# Shaping an antibody Fv against a DUF6471 domain

The target is a DUF6471 domain-containing protein from Sphingomonadales: MPVSYQMPSDRREWQHFVRAYLKAIMLLRGFTYQTLSEALSSKLGVEMHADQLRKLIHRGAFKAEFLLQCAVAMGIESLDMPRFESLTERGKR

The starting antibody Fv is: VH: EVQLVESGGGLVQPGGSLRLSCAASGFTFNFYVMHWVRQAPGKGLEWVASIDAFLIEIYYADSVKGRFTISADTSKNTAYLQMNSLRAEDTAVYYCARADYYESEGFDYWGQGTLVTVSS VL: DIQMTQSPSSLSASVGDRVTITCRASQSIGNDLAWYQQKPGKAPKLLIYSASTLQSGVPSRFSGSRSGTDFTLTISSLQPEDFATYYCQQDYSLPLTFGQGTKVEIK

Predicted complex (target, then binder):
Amino acid sequence: MPVSYQMPSDRREWQHFVRAYLKAIMLLRGFTYQTLSEALSSKLGVEMHADQLRKLIHRGAFKAEFLLQCAVAMGIESLDMPRFESLTERGKR
Amino acid sequence: EVQLVESGGGLVQPGGSLRLSCAASGFTFNFYVMHWVRQAPGKGLEWVASIDAFLIEIYYADSVKGRFTISADTSKNTAYLQMNSLRAEDTAVYYCARADYYESEGFDYWGQGTLVTVSS
Amino acid sequence: DIQMTQSPSSLSASVGDRVTITCRASQSIGNDLAWYQQKPGKAPKLLIYSASTLQSGVPSRFSGSRSGTDFTLTISSLQPEDFATYYCQQDYSLPLTFGQGTKVEIK
Repeated sequence: MPVSYQMPSDRREWQHFVRAYLKAIMLLRGFTYQTLSEALSSKLGVEMHADQLRKLIHRGAFKAEFLLQCAVAMGIESLDMPRFESLTERGKR
Repeated sequence: EVQLVESGGGLVQPGGSLRLSCAASGFTFNFYVMHWVRQAPGKGLEWVASIDAFLIEIYYADSVKGRFTISADTSKNTAYLQMNSLRAEDTAVYYCARADYYESEGFDYWGQGTLVTVSS
Repeated sequence: DIQMTQSPSSLSASVGDRVTITCRASQSIGNDLAWYQQKPGKAPKLLIYSASTLQSGVPSRFSGSRSGTDFTLTISSLQPEDFATYYCQQDYSLPLTFGQGTKVEIK
């Protein structure tokens, strides 16, 4: 039997995917909302308080330029495509 | 269709422990933040703790930090609040509620609450 | 921590009255404010989120507005089922905080 993958099916599910994606990158690079806020300020002059940053990321509706600003602030030069099924099952661990 | 049902409240002595449960149904549990909010008799609402089980993010009010532990079992669609070192000021009705982050969302569904009484 | 100050603490009104409740934040919170209604022995019910957006299923006599850090809940024509306690809540910053409540009583 083929493995069934849970693809995002609407705007809300896509937003959950995107917020989980950026959060996963933060965890892998050892960033918190506070340290990402500091890096955005010091490296890029982007001023955003850690609570505002958390809310923006959690909504998953941020623009692509914001994603790239976060990647640059975290010292990232490439972004991998994540697997959808791992994002939808993450909370089960 | 959305339901949240709290359980586990009761009478306990100071220094004791209780574990509250919030059984959820009618929605995709992993896509919401679960909160505990308490209300002392005749008083207002106080936020206690939050868990995003999908992102594995947990937050506590300073008044309960170190004494209470929020957790979730996503296979059972259930959130928990382990309450240790209980004090008289923890006496309250404890509500669980859910929130969606999409629209500055408020707590759109609440359980009916479970009473915790801490009394010597 | 962000303090939310409601006024008045209580009020008496008659069916059909226009009722206004205010909530002031101790700092800017944008539109990150919700209003709840609570009846005795019941859980709170969400009325308004994002300062002015009416929750699904809530009567249109309820409305919310913002001016700076001052937020207002208005009931345009009070109904018998509207006698309750009302709370505002900010979700701009942790810890999440509520106003102390406004009790609306029958005159």

Numbering is sequential along each chain. Antibody residues carry the prefix VH or VL, and residues without a prefix belong to the target. All structures and outcomes here are computed predictions, untested by experiment.

The site is largely helical and rich in positive charge. In the starting design, VH D100 forms a salt bridge with R12, VH D52 with R19 and VH E57 with K23, while VL D32 and VL D91 share K55. Among these charges, aromatic and aliphatic side chains of VH rest against H16, A20, H58 and L87.

## The aromatic contacts and their neighbors

The first variant combines VH Y102F, VH S104T and VL G30N. VH Y102, in CDR-H3, lies against R12, Q15, H16 and R59 and hydrogen-bonds to H16, while the other two residues make no lasting contact. The predicted effect on binding, judged against the start, is an improvement, and all three swaps are kept. VH F102 gives up the hydrogen bond and sits against Q15, H16, R19 and R59. As the only changed residue touching the target, it is the likeliest cause, though its effect is not isolated.

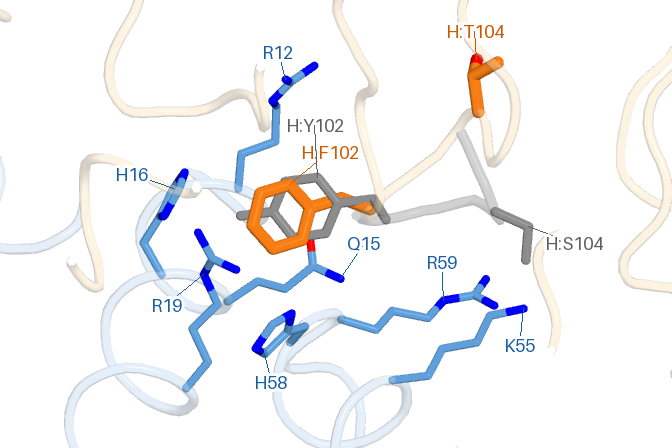
VH Y102F and VH S104T near R12, Q15, H16, R19 and R59, with old side chains gray, new ones orange and target residues blue. Each close-up shows one of several predicted models, with close polar atoms joined by dashes; a bond that most other predictions lack is treated as absent in the text.

VH I56G removes a CDR-H2 side chain that only grazes R90. Predicted affinity is essentially unchanged, and the swap is not kept. The glycine makes no steady contact and VH L55 loses touch with A20, so the isoleucine appears to contribute little.

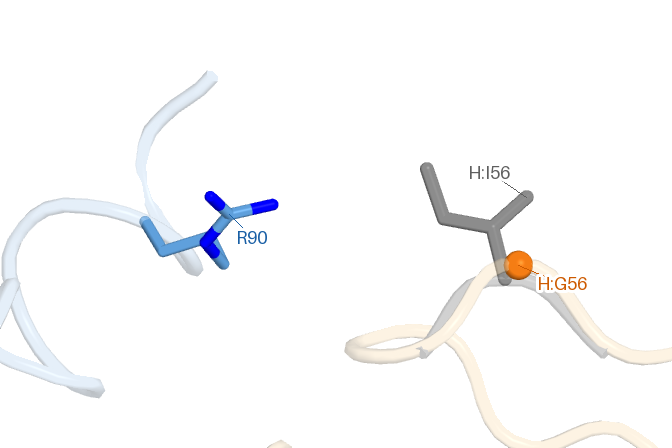
VH I56G beside R90.

VH F54Y adds a hydroxyl to a CDR-H2 ring that rests on H16, A20, L87 and T88. Modelled binding stays about where it was, and the phenylalanine remains. The tyrosine keeps A20 and L87 and exchanges the others for R90, apparently an even trade.

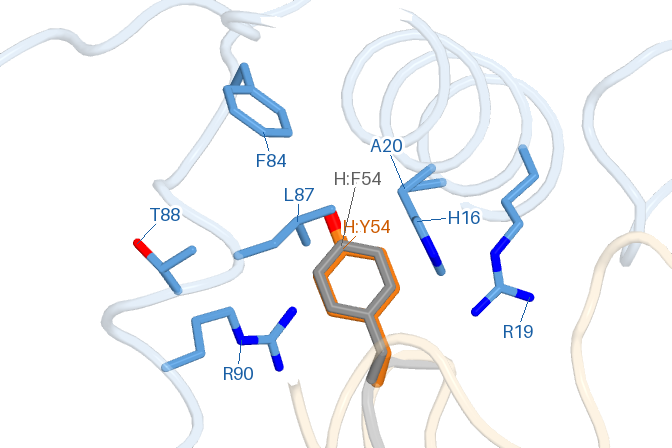
VH F54Y with H16, A20, L87, T88 and R90.

The next variant joins VH F102W to VL Y92F and VL S93T in CDR-L3. VH F102 touches Q15, H16, R19 and R59, VL Y92 touches Q52, and VL S93 touches D51. The combination is predicted to be unfavorable and is dropped. It yields no reliable bound structure. Tryptophan may be too bulky here, but the VL swaps could also be responsible.

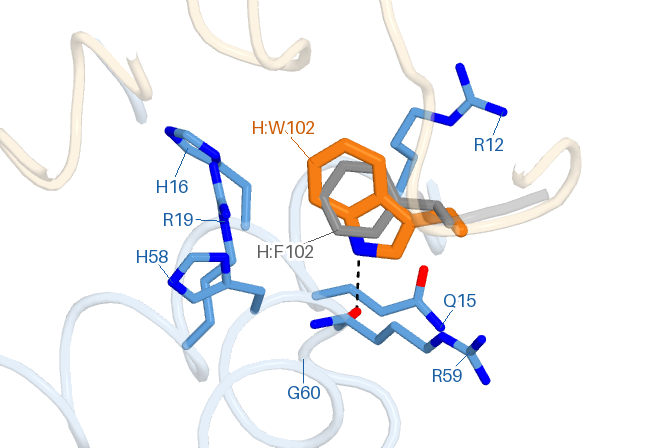
VH F102W with Q15, H16, R19 and R59.

## The loops facing the basic residues

VH Y101S replaces a CDR-H3 ring that only brushes H58 and R59. According to the prediction, the swap makes the antibody better at holding the target, and it is carried forward. The serine hydrogen-bonds to R19 through both backbone and side chain, and VH E103 gains salt bridges to R54 and K55, although a few contacts lapse, including that of VH Y32 with R12. A small polar side chain probably lets the loop settle better than an underused ring does.

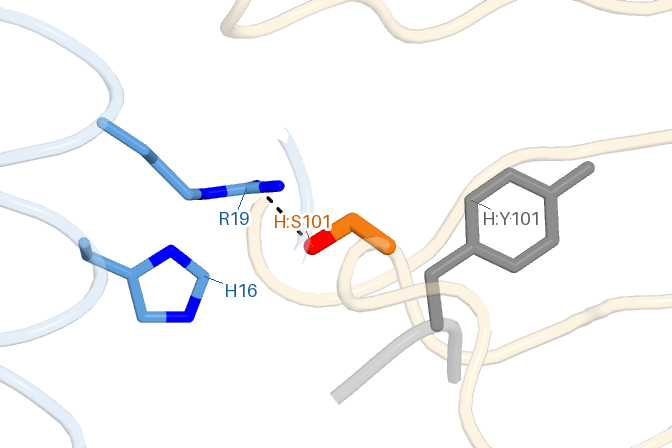
VH Y101S with H16 and R19, the earlier antibody laid onto the new pose.

VH F54W, VL D32E and VL D91N come together. VH F54 now rests on A20 and L87, and both aspartates pair with K55. The computed effect on binding, judged against the best design so far, is neutral, and none is kept. VH W54 meets E85, L87 and R90. VL E32 bridges to R59 as well as K55, while VL N91 retains only its backbone hydrogen bond to K55. Gains and losses may cancel.

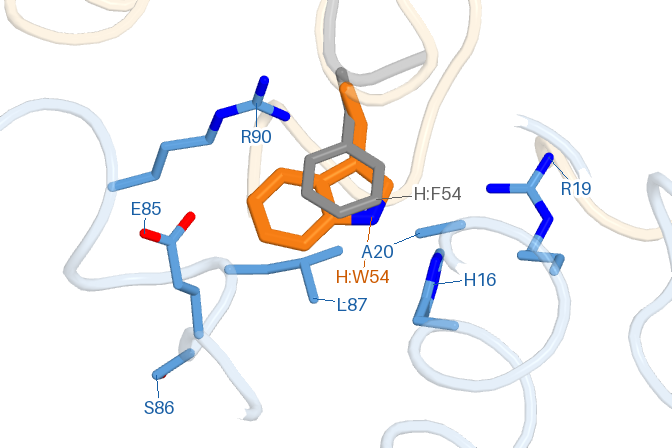
VH F54W with A20, E85, L87 and R90.

VH V33E in CDR-H1 and VH E105D in CDR-H3 change two residues with no steady hold on the target. Predicted affinity improves, and both swaps are kept. The antibody shifts on the site. VH E33 forms a salt bridge with R54 and a hydrogen bond with H58, VH D105 pairs with K55 and R59, and VH N30 reaches R19 and G91, while some packing on L87 and R19 is lost. Well-placed carboxylates plausibly suit this basic surface, though the credit cannot be divided between them.

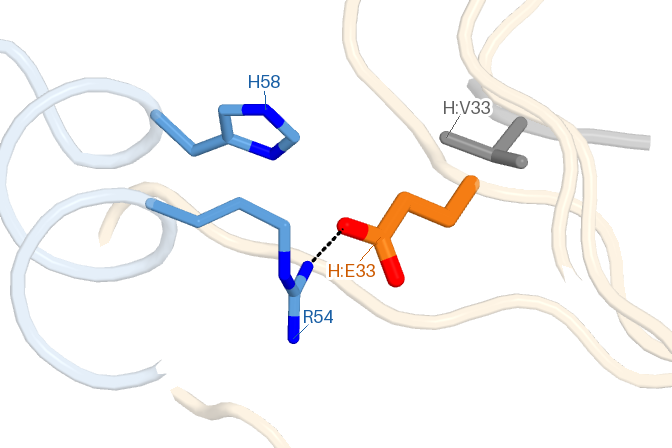
VH V33E with R54 and H58.

VH D100E lengthens the acid paired with R12, while VL D32Q and VL D91A neutralize two acids paired with K55. Predicted binding goes down sharply, and the variant is set aside. No dependable pose emerges. Loss of negative charge around K55 is a reasonable explanation, but the longer VH side chain may also fit poorly.

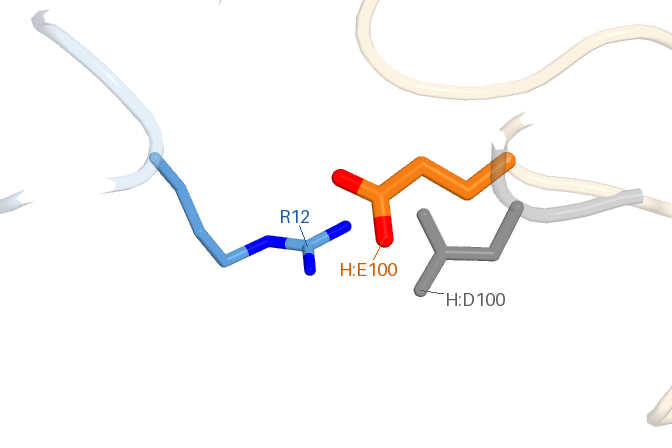
VH D100E with R12, the variant laid onto the earlier design's pose.

Another variant carries VH D52L, VH S101G and VL D32N. The aspartates pair with R19 and K55 respectively, and VH S101 now touches H58 and bonds to R59 through its backbone. The set is computed to be strongly unfavorable and is discarded. The antibody cannot be placed with confidence. Removing charge partners while loosening CDR-H3 may undermine several parts of the interface at once.

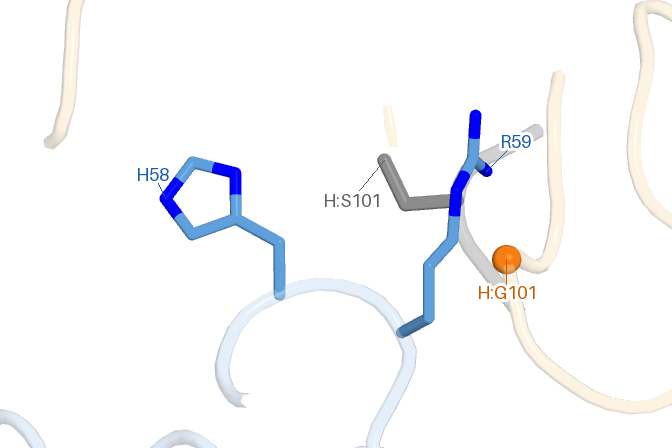
VH S101G with H58 and R59.

## The surface around H16 and H58

VH L55Q and VH F102N put amides in place of two hydrophobic side chains. The leucine lies on K23 and H58, and the phenylalanine on R12, Q15, H16, R19 and R59. According to the prediction, the pair makes the antibody far worse at holding the target, so neither is kept. The bound arrangement is uncertain. Arginine and lysine have long hydrocarbon stems, so even this charged site probably needs nonpolar partners.

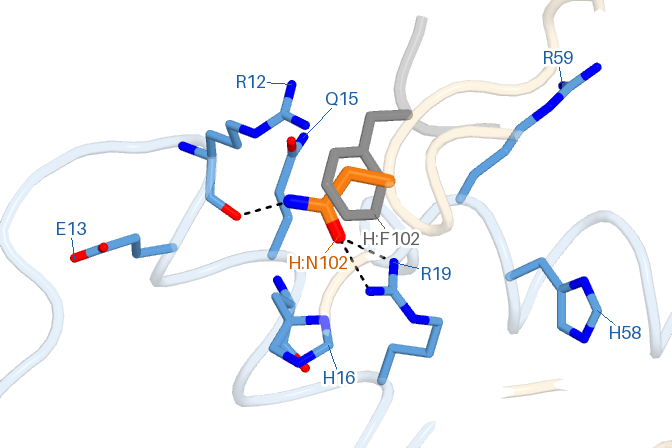
VH F102N with R12, Q15, H16, R19 and R59.

VH F31Y, VH F54T and VH A99F change one residue in each VH loop. VH F31 touches R12 and H16, VH F54 touches H16, A20, T88 and G91, and VH A99 has no steady contact. The predicted effect on binding is an improvement, and all three enter the best design so far. VH Y31 lies against E13 and H16, hydrogen-bonding to E13 and, through its backbone, to R19. VH T54 keeps H16 and T88, while VH F99 stays off the target. Nearby, VH L55 regains R19 and A20, and VH N30 trades its earlier bonds for one to the T88 backbone. The new hydrogen bonds and extra room for the leucine may both help, but no swap is isolated.

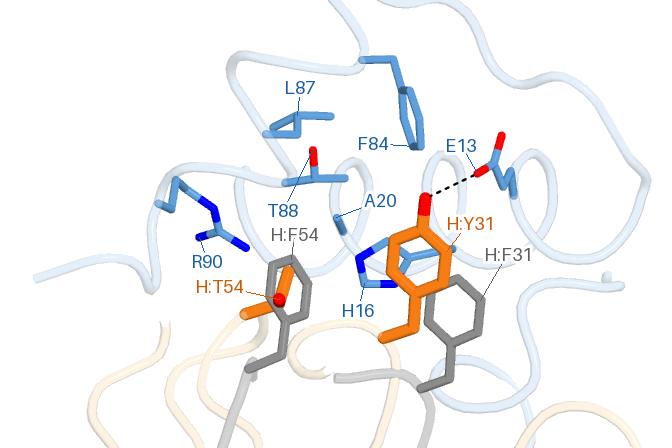
VH F54T and VH F31Y with E13, H16, A20 and T88.

Next come VH E33S, VH S101G and VL D91N. VH E33 hydrogen-bonds to H58, VH S101 rests against that histidine, and VL D91 pairs with K55. Expected affinity is reduced, and the swaps are dropped. VH S33 loses contact, VH G101 offers only a backbone bond to R59, and VL N91 holds K55 by hydrogen bonds without a salt bridge. A looser grip on H58 and K55 is the likely cost.

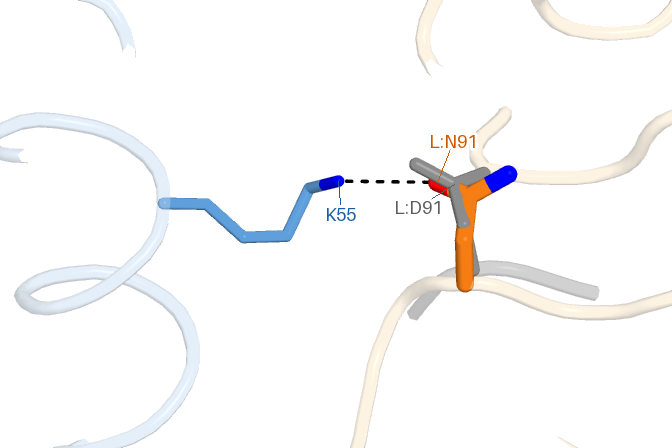
VL D91N beside K55.

VH L55Y and VH F102Y introduce two tyrosines. The leucine covers R19, A20, K23 and H58, and the phenylalanine covers R12, Q15, H16 and R19. Modelled binding falls steeply, and neither is kept. VH Y55 still touches A20 and K23 and bonds to the A20 backbone, but it leaves R19 and H58. VH Y102 adds hydrogen bonds, including to H16 and R19, while VH N30 loses its bond to T88 and VH Y31 its bond to R19. The new polar contacts seem not to repay the disturbed fit, and either swap could contribute.

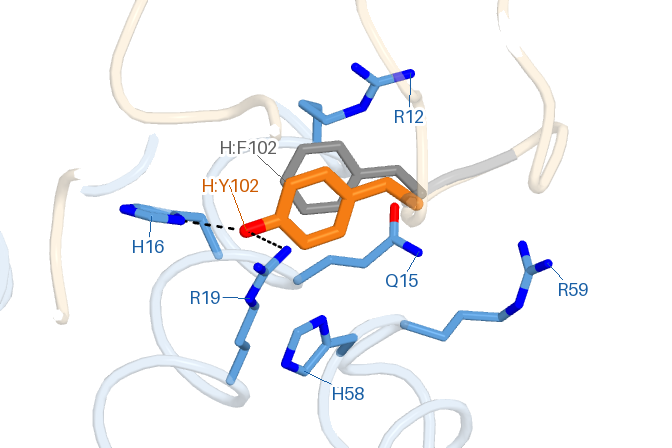
VH F102Y with R12, Q15, H16, R19 and R59.

VH L55D alone puts an acid in place of the leucine that covers R19, A20, K23 and H58. The swap is predicted to be strongly unfavorable and is not kept. The aspartate forms a salt bridge with K23 but abandons the other residues, and the same CDR-H1 bonds to T88 and R19 disappear. At this position, nonpolar shape appears to matter much more than matching charge.

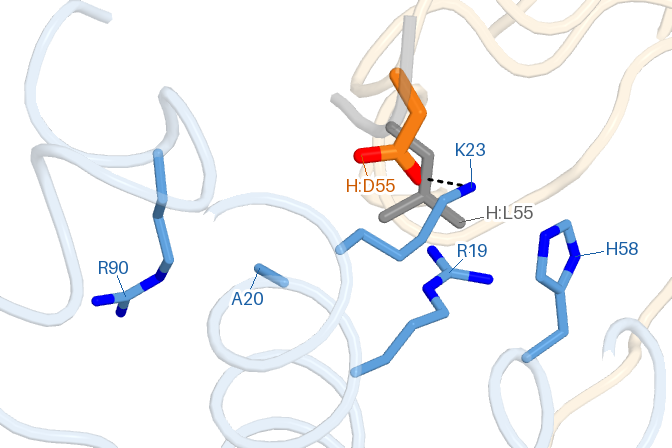
VH L55D with R19, A20, K23 and H58.

## CDR-H3 and the stretch from K55 to R59

VH S101D and VH F102R place charges where the serine touches H58 and the ring lies on R12, Q15, H16 and R19. According to the prediction, they make the antibody worse at holding the target, and both are dropped. VH D101 pairs with R19 and bonds to H58, but VH R102 brings its positive charge close to R12 and R19, and VH D105 loses K55. Repulsion probably outweighs the new pairing.

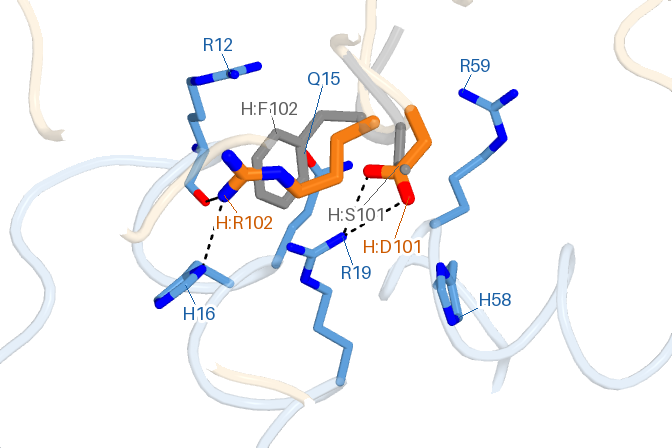
VH F102R and VH S101D with R12, R19, H58 and R59.

VH S101G, now on its own, removes the side chain resting on H58. The computed effect on binding is a reduction, so the serine stays. The glycine merely skims R59, VH E103 loses its backbone bond to R59, VH D105 its bridge to K55, and VH L55 its backbone bond to K23. These scattered losses suggest that serine helps hold the loop in shape, and that glycine may have contributed to the earlier declines in variants containing it.

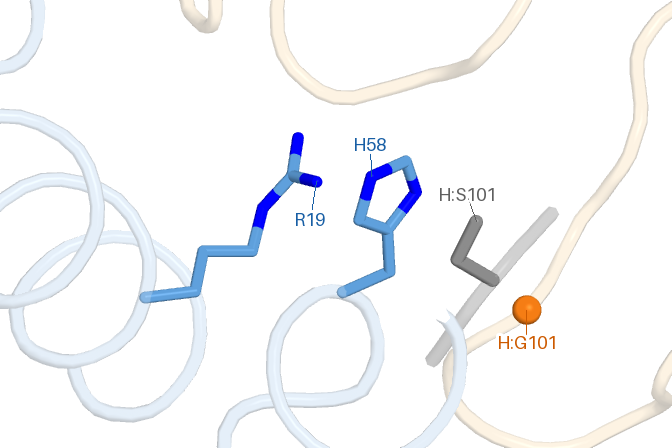
VH S101G with R19 and H58.

VH A53N and VH D105W replace a CDR-H2 alanine that grazes G91 and the aspartate paired with K55 and R59. Predicted affinity is reduced, and neither swap is kept. The pose shifts, with VH W105 lying against K55 and H58 and VH N53 only brushing H16, R19 and K23. VH D52 switches from R19 to K23, and CDR-H2 loses packing on H16 and R19. The missing salt bridges are a plausible cause, though the asparagine may share the blame.

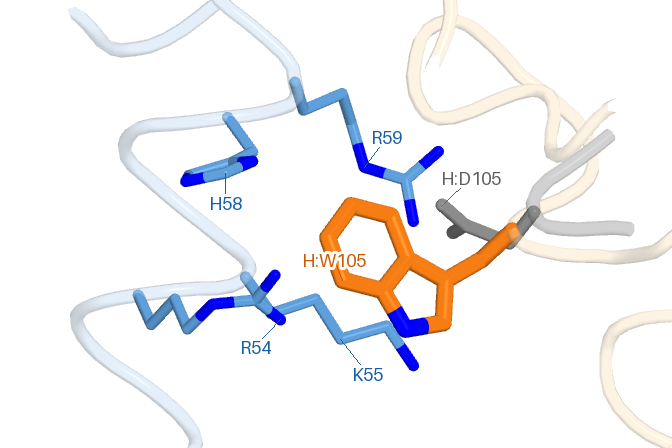
VH D105W with R54, K55, H58 and R59.

## The whole interface

The best design overall is: VH: EVQLVESGGGLVQPGGSLRLSCAASGFTFNYYEMHWVRQAPGKGLEWVASIDATLIEIYYADSVKGRFTISADTSKNTAYLQMNSLRAEDTAVYYCARFDSFETDGFDYWGQGTLVTVSS VL: DIQMTQSPSSLSASVGDRVTITCRASQSINNDLAWYQQKPGKAPKLLIYSASTLQSGVPSRFSGSRSGTDFTLTISSLQPEDFATYYCQQDYSLPLTFGQGTKVEIK

It carries VH F31Y, VH V33E, VH F54T, VH A99F, VH Y101S, VH Y102F, VH S104T, VH E105D and VL G30N. It is predicted to bind far better than the start, and its interface is modelled with confidence.

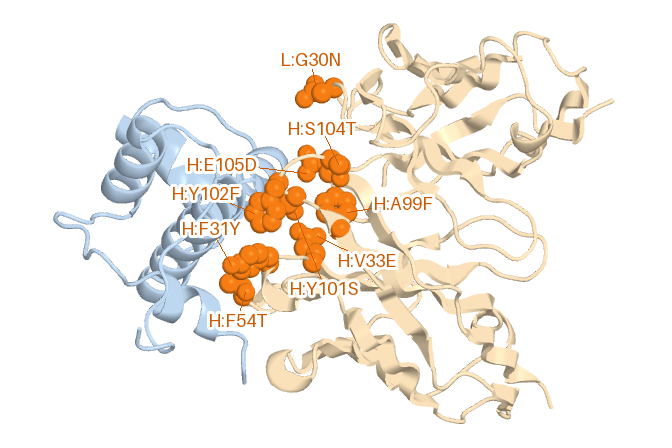
The whole final complex, with the target pale blue, the antibody pale orange and side chains that differ from the start as orange spheres.

The predictions favor acids placed opposite the target's basic residues: VH D100 and VH E103 at R12, VH D52 at R19, VH E57 at K23, VH D105 at K55 and R59, and VL D32 and VL D91 at K55. Among these they favor two nonpolar anchors, leucine at VH 55 and phenylalanine at VH 102, with the more direct evidence for the leucine.

At VH 101 they prefer serine to both tyrosine and glycine. VH Y31 and VH E33 supply hydrogen bonds to E13 and H58, although their benefit is seen only alongside other swaps. VH 54 and VH 56 appear more tolerant.

The changes to avoid, as modelled, are making the anchors polar, charged or bulkier, stripping several acids at once, and bringing another positive charge close to R12 and R19. Even on so basic a surface, the predictions do not favor a salt bridge gained at the expense of a well-fitted hydrophobic side chain.